The target is the ascorbate-specific PTS system EIIA component from the Terrabacteria group.

Target sequence: MANTLEITPQEIQLKATATNWEEAIKVAANPLVNSNRITEDYVTSMIDSVKKLGPYIVIAPGLALGHARPSAAVKETSFSIATLRQPVKFGSKDNDPVDLIVILASTSDTAHLSLLQKIVTFLNDSNNLTELRKAETHDDATQIANKINGG

Starting binder: MRRRERRRLLRRDEGGFGSVRQERRFEQELKEAKEQLAAAPDGEEDRRYNLEVLRSFFQLLLDNRDAQ

The two are predicted to dock like this:
Amino acid sequence: MANTLEITPQEIQLKATATNWEEAIKVAANPLVNSNRITEDYVTSMIDSVKKLGPYIVIAPGLALGHARPSAAVKETSFSIATLRQPVKFGSKDNDPVDLIVILASTSDTAHLSLLQKIVTFLNDSNNLTELRKAETHDDATQIANKINGG
Amino acid sequence: MRRRERRRLLRRDEGGFGSVRQERRFEQELKEAKEQLAAAPDGEEDRRYNLEVLRSFFQLLLDNRDAQ
């Protein structure tokens, strides 16, 4: 049984550099593009959605959930996580600045709930969130991936 | 681990996903998303999907806290 709902340490970027919200989305999505789970068209779609609809993807203090509709640009249902060395503003009055970006990619309308459940379970634990925001090393990324996948 | 003794969230009111204030805000966001979905016209598929992802996120967040 092949299952693409797990995250690898390579899909977790810690203390990444981005100077604005558009670059932050691109940086956060890069591991998925490089591994052919999504195409650059998906990255463009996410950015276009924010331009059209405003920063609604900034859904909690410091957290953006980058996503767009399922399309041929999503090759595998997947997600990635990036934390930023310097937080960036997306334009959200209540939740800016953003230092944590989760990219969500779904091949269908039904796959996103399983990814969202993993994301919510991990982030809703205040210890996990604190450790994620402090994390810097590859070993940290490995521990974080294991927690997300196992629990 | 004792779930009902979950890390005494003495800072709930000051932020984080676990605060009572943030929980009420998530409940309001969920209500607004449901209302916008119910009112959304056909043919706005990107908007409908975006609203559905937000609704699902907030619903799962609130359900997760109830299960703890």

All structures and outcomes here are computed predictions, and none has been confirmed by experiment.

## Round 1: L9→T/D46→W

When you put L9→T/D46→W into the binder, predicted affinity holds, and the starting design remains the baseline. Position 9, in the binder's first helix, has no consistent target contact with either side chain. In the third helix, tryptophan trades the salt bridge between D46 and target R69 for contact with target S49, K52, L53 and R69, while binder E45 loses its contact with R69. The added surface may simply offset the lost charge pairing.

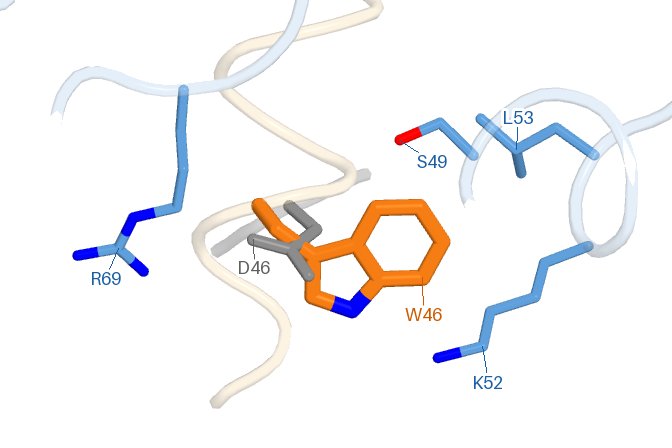
D46→W beside target S49, K52, L53 and R69, with the old side chain in gray, the new one in orange and target residues in blue. Only one of the repeated predictions is pictured each time, with dashes for its possible hydrogen bonds; only those that persist from model to model count as bonds in the text.

## Round 2: L60→Q/L61→T

Predicted binding after L60→Q/L61→T is stronger, and the pair enters the baseline. Both positions lie in the binder's third helix. Glutamine keeps leucine's contacts with target L116 and Q117, reaches V120 and hydrogen-bonds to the Q117 backbone. Position 61 gives up packing against target V120 and N124 for a hydrogen bond from its own backbone to N124. Since the replacements come together, neither can take the credit alone.

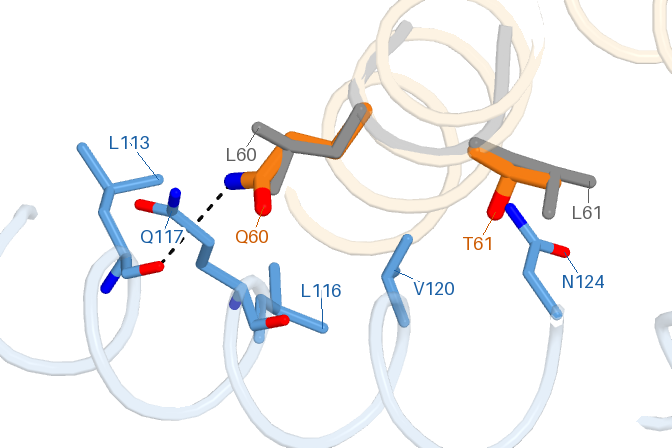
L60→Q/L61→T with target L113, L116, Q117, V120 and N124.

## Round 3: R65→L

R65→L against the baseline gives the variant the advantage in predicted binding, so it is carried forward. Near the end of the binder's third helix, arginine and leucine both rest against target N124, and binder F17 now meets N124 as well. A shorter, uncharged side chain may let the helix and the F17 loop settle more closely around that residue.

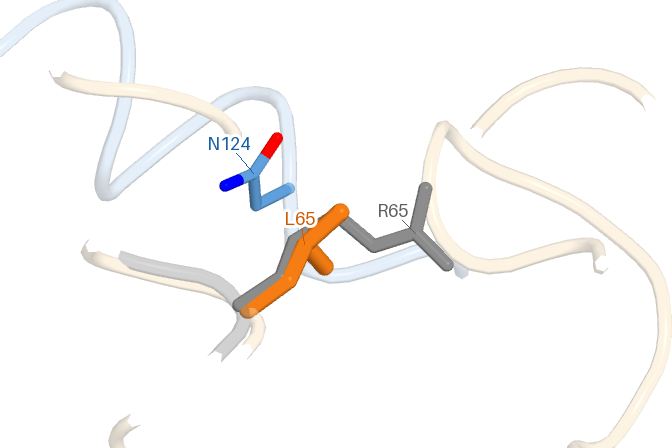
R65→L with target N124.

## Round 4: F57→M

The verdict on F57→M is reduced binding in the prediction, so F57 stays. Both side chains reach from the third helix into a hydrophobic patch of target I59, L65, L116 and V120. Elsewhere, binder N50 gains a backbone hydrogen bond to target H67, and binder Q22 loses target P61. Since position 57 keeps the same partners, the likely difference is fit: a rigid ring may fill the patch better than a flexible chain.

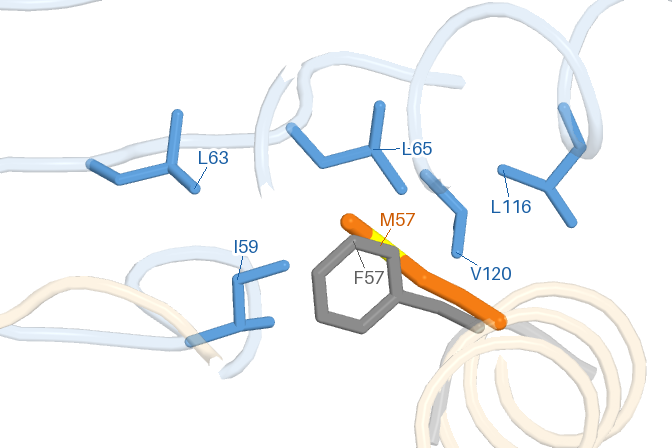
F57→M among target I59, L63, L65, L116 and V120.

## Round 5: E45→D/V53→S

With E45→D/V53→S in place, modelled binding falls, and neither replacement is kept. The shorter aspartate only grazes target R69, which glutamate lay against. Further along the third helix, serine keeps valine's neighbors, target H67 and H112, and hydrogen-bonds to both. Binder Y49 loses target D109 and H112, while binder R25 gains a hydrogen bond to target N95. The new bonds apparently fail to repay the lost packing, though this round cannot separate the replacements.

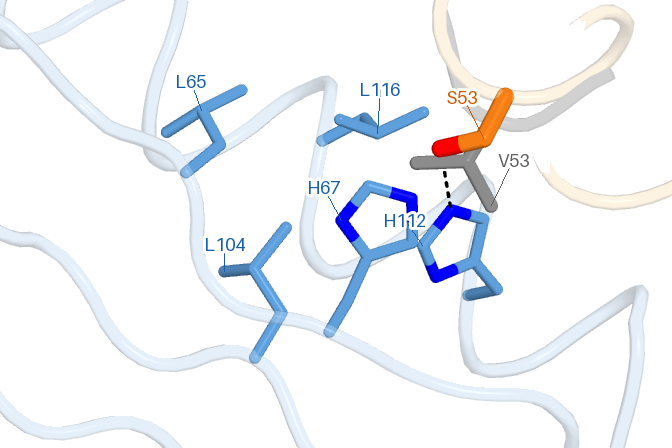
V53→S with target L65, H67, L104, H112 and L116.

## Round 6: F26→G/Y49→F

When you put F26→G/Y49→F into the binder, predicted affinity falls sharply, and the baseline stands. Beforehand, F26 in the second helix touches target A60, and Y49 in the third lies across target A68, R69, P70, D109 and H112. The variant cannot be placed reliably on the target, so its contacts are unknown. Glycine removes a ring and may destabilize its helix, while phenylalanine removes a hydroxyl; either or both could be responsible.

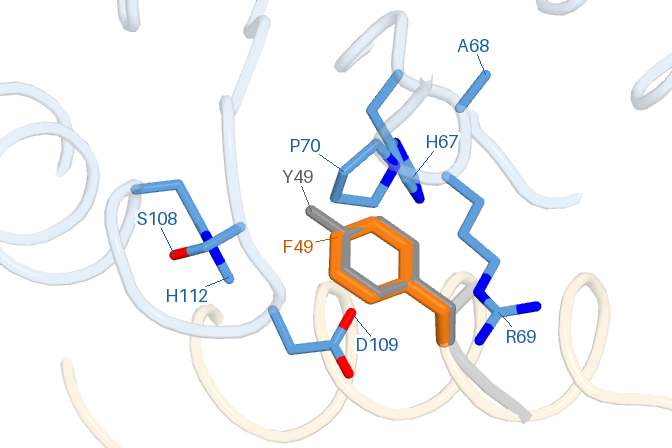
Y49→F with target H67, A68, R69, P70, S108, D109 and H112.

## Round 7: E45→V/S56→D

Computed binding after E45→V/S56→D is stronger, and both replacements join the baseline. Valine lies against target R69 as glutamate did, so that contact needs no negative charge. Midway along the third helix, serine only brushed target L113 and L116, whereas aspartate sits against H112 and L113 and hydrogen-bonds to H112. Binder Y49 loses its own contact with that histidine. The new bond is a plausible source of the gain, but valine may contribute.

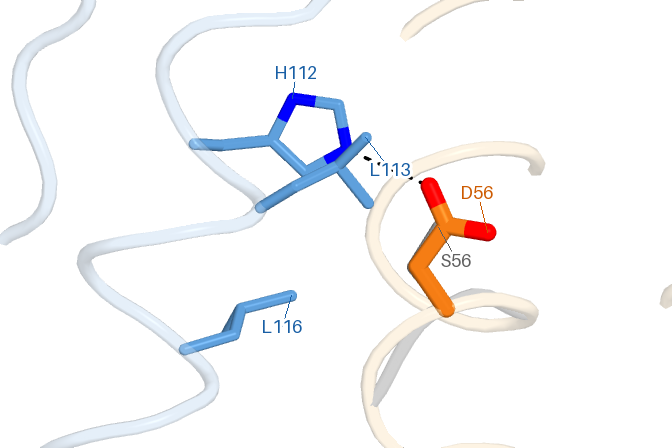
S56→D with target H112, L113 and L116.

## Round 8: E14→T/L54→K

E14→T/L54→K against the baseline is a tie in predicted binding, and the pair is not kept. Binder loop position 14 loses a glancing contact with target S126. In the third helix, leucine rested against target Y56, while lysine finds no lasting partner. Binder F57 gains target L63. The leucine contact therefore looks dispensable, unless the other changes compensate for it.

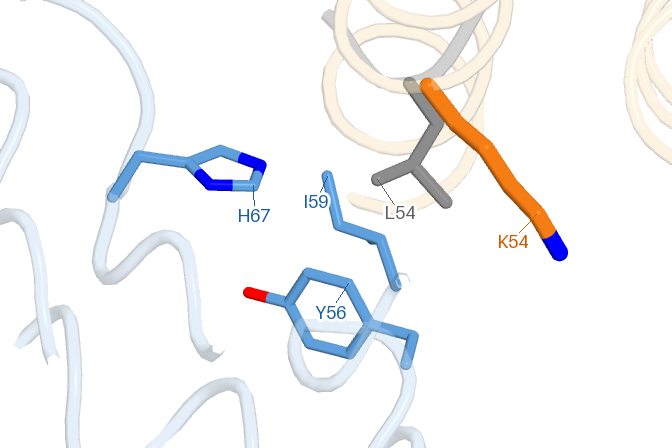
L54→K with target Y56, I59 and H67.

## Round 9: F17→P/F58→H

The verdict on F17→P/F58→H is reduced predicted binding, so both phenylalanines stay. From a binder loop, F17 reaches target A60, L63, L123, N124 and L129, and proline holds none of these. In the third helix, histidine only skims target I59, against which F58 was seated. Losing the broad, mostly hydrophobic F17 contact seems the larger cost, although the replacements are not tested separately.

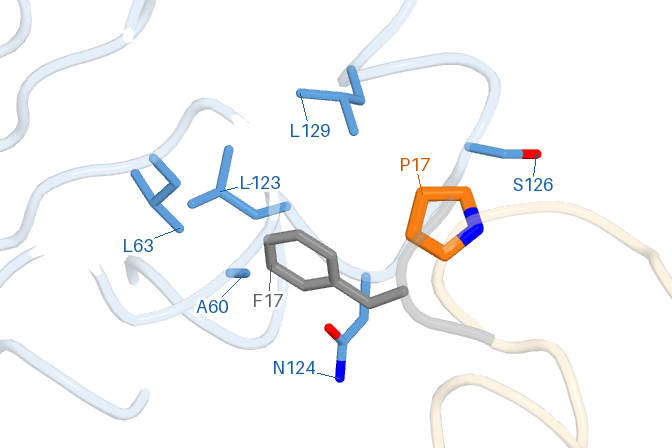
F17→P with target A60, L63, L123, N124, S126 and L129.

## Round 10: E14→D/N64→D

With E14→D/N64→D in place, predicted binding stays level, and the baseline is unchanged. Either acid at binder position 14 makes only marginal contact with target S126. Late in the third helix, D64 keeps asparagine's contact with target V120 and its hydrogen bond to N124, but loses the packing against N124. Both side chains can accept a hydrogen bond, which may explain the tolerance.

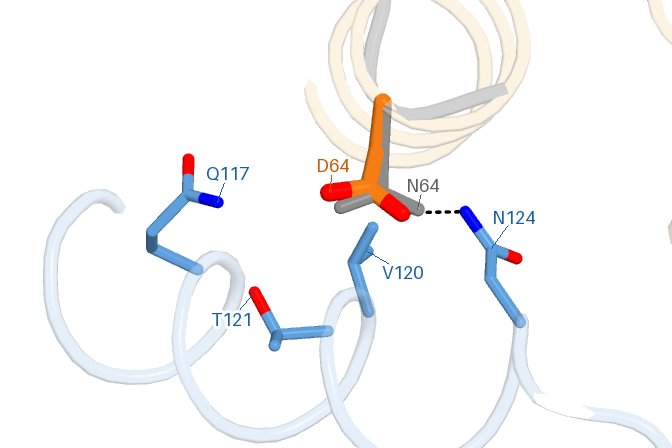
N64→D with target Q117, V120, T121 and N124.

## Round 11: D56→E

When you put D56→E into the binder, expected affinity holds, and D56 stays. The longer acid still hydrogen-bonds to target H112 and touches L113. Packing against H112 is redistributed, with binder positions 53 and 56 losing it and Y49 regaining it. This suggests that offering the histidine a hydrogen-bond partner matters more than the exact length of the side chain.

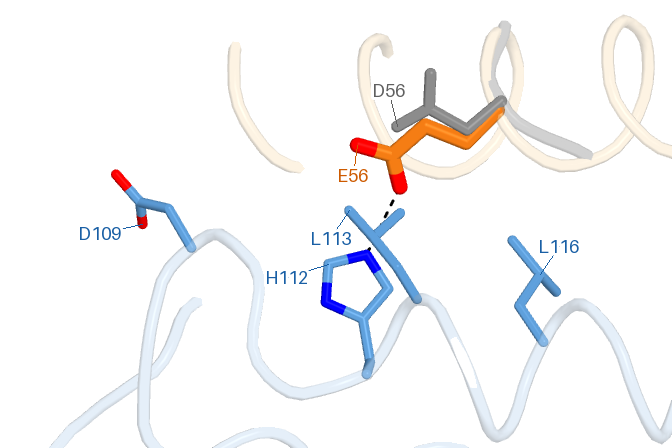
D56→E with target D109, H112, L113 and L116.

## Round 12: Q60→L

Predicted binding after Q60→L is about the same, so Q60 remains. In the baseline, glutamine hydrogen-bonds to the backbone of target L113 and Q117 and lies against L116 and V120. The restored leucine loses those bonds but contacts L116, Q117 and V120. The bonds thus appear unnecessary in this setting, which cautions against crediting glutamine alone for round 2.

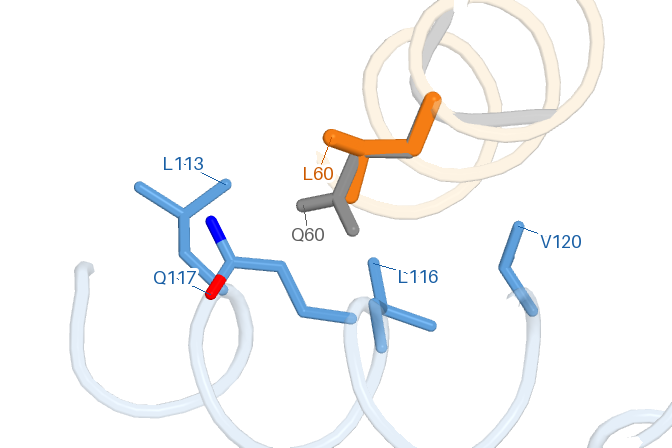
Q60→L with target L113, L116, Q117 and V120.

## Round 13: V53→S

V53→S against the baseline gives the baseline a large advantage in predicted binding, and valine stays. Serine again hydrogen-bonds to target H67 and H112, but now packs only against H67. Binder D56 loses its hydrogen bond to target H112, and binder E29 comes close to the like-charged target D94.

Tested alone, the replacement is costly, so it probably contributed to the loss in round 5. In both settings, the histidines seem better served by valine's nonpolar bulk than by a small hydroxyl that must shed water to bond with them.

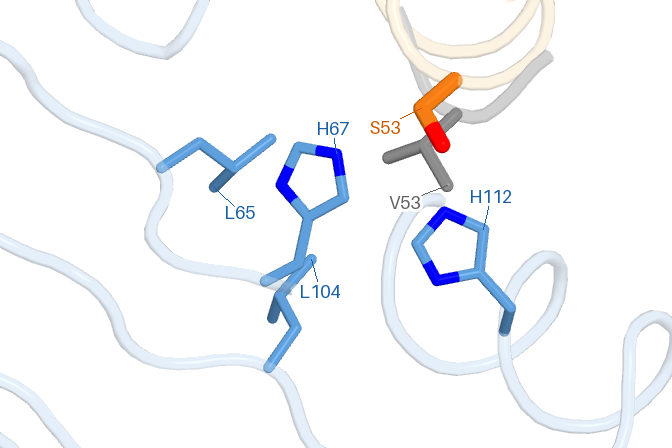
V53→S with target L65, H67, L104 and H112.

## Round 14: R25→K/T61→V

The verdict on R25→K/T61→V is unchanged binding in the prediction, and neither is adopted. In the second helix, lysine loses arginine's hydrogen bond to target N95 and just grazes D94. V61 keeps the backbone hydrogen bond to target N124 and adds contact with V120, while binder F17 loses target L129. These changes may each be minor, or they may cancel.

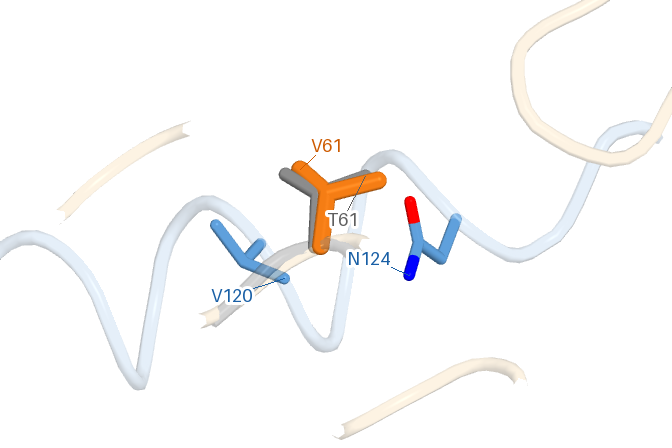
T61→V with target V120 and N124.

## Round 15: D46→E/T61→F

With D46→E/T61→F in place, modelled binding stays level, and the baseline stands. Glutamate touches target R69 without aspartate's salt bridge. Phenylalanine retains the backbone hydrogen bond to target N124 and spreads over V120, L123 and N124, while binder F17 exchanges target N124 for P61. Position 61 evidently has room for a ring, though any benefit could be masked by the lost salt bridge.

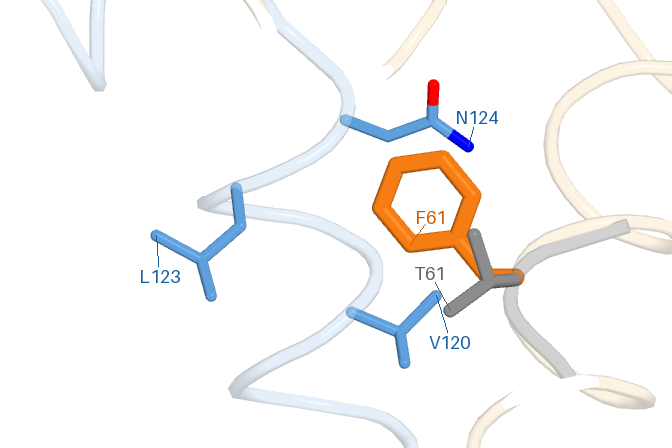
T61→F with target V120, L123 and N124.

## Round 16: T61→V

When you put T61→V alone into the binder, predicted affinity holds, and T61 stays. Swapping the hydroxyl for a methyl group adds contact with target V120 and preserves the backbone hydrogen bond to N124. This suggests that R25→K was also close to neutral in round 14. With threonine's hydroxyl seemingly dispensable too, the side-chain contacts do not explain the gain in round 2.

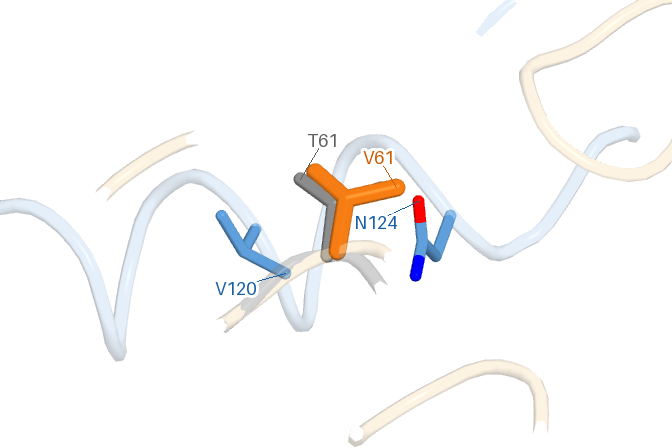
T61→V beside target V120 and N124.

## Round 17: Q22→M/F58→Y

Computed binding after Q22→M/F58→Y is about the same, and the pair is not kept. Methionine in the second helix meets target P61 as glutamine did. Tyrosine keeps the ring against target I59 and adds a hydrogen bond to its backbone, and binder N50 gains one to target S49. Meanwhile, binder F17 loses target N124 and binder F57 loses target L65, which may offset the new bonds.

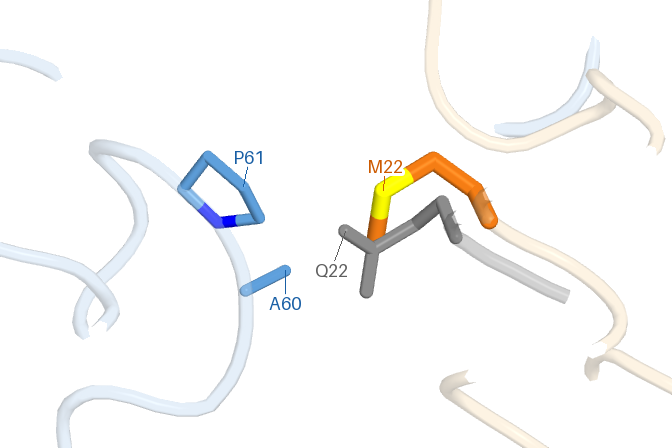
Q22→M with target A60 and P61.

## The best design and what the target favors

The best design is the baseline set in round 7, carrying E45→V/S56→D/L60→Q/L61→T/R65→L. Its predicted binding is far better than that of the starting design, and its interface is modelled with confidence.

Final binder: MRRRERRRLLRRDEGGFGSVRQERRFEQELKEAKEQLAAAPDGEVDRRYNLEVLRDFFQQTLDNLDAQ

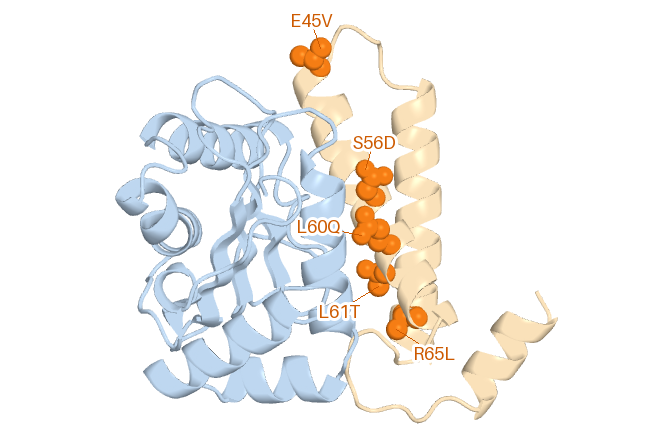
The whole final complex, with the target in pale blue, the binder in pale orange and side chains that differ from the start as orange spheres.

The predictions favor an interface carried by the binder's third helix, with support from the F17 loop and the second helix. The clearest preferences are for phenylalanine at 57, against target I59, L65, L116 and V120, and for nonpolar valine at 53, against target H67 and H112. The binder aromatics F17, F26, Y49 and F58 are also worth keeping, although their evidence comes from paired replacements and tyrosine appears acceptable at 58.

Around that core, the predictions favor leucine over arginine at binder position 65, beside target N124, and an acid at 56 that can hydrogen-bond to target H112, introduced together with valine at 45. Binder position 60 accepts glutamine or leucine, and 61 accepts threonine, valine or phenylalanine, each with a backbone hydrogen bond to target N124. Binder positions 9, 14, 22, 25, 46, 54 and 64 tolerate the replacements in the pairs tried.

The predictions argue against serine at 53, methionine at 57, and the pairs F26→G/Y49→F and F17→P/F58→H. They give little reason to trade nonpolar packing in the core for extra hydrogen bonds.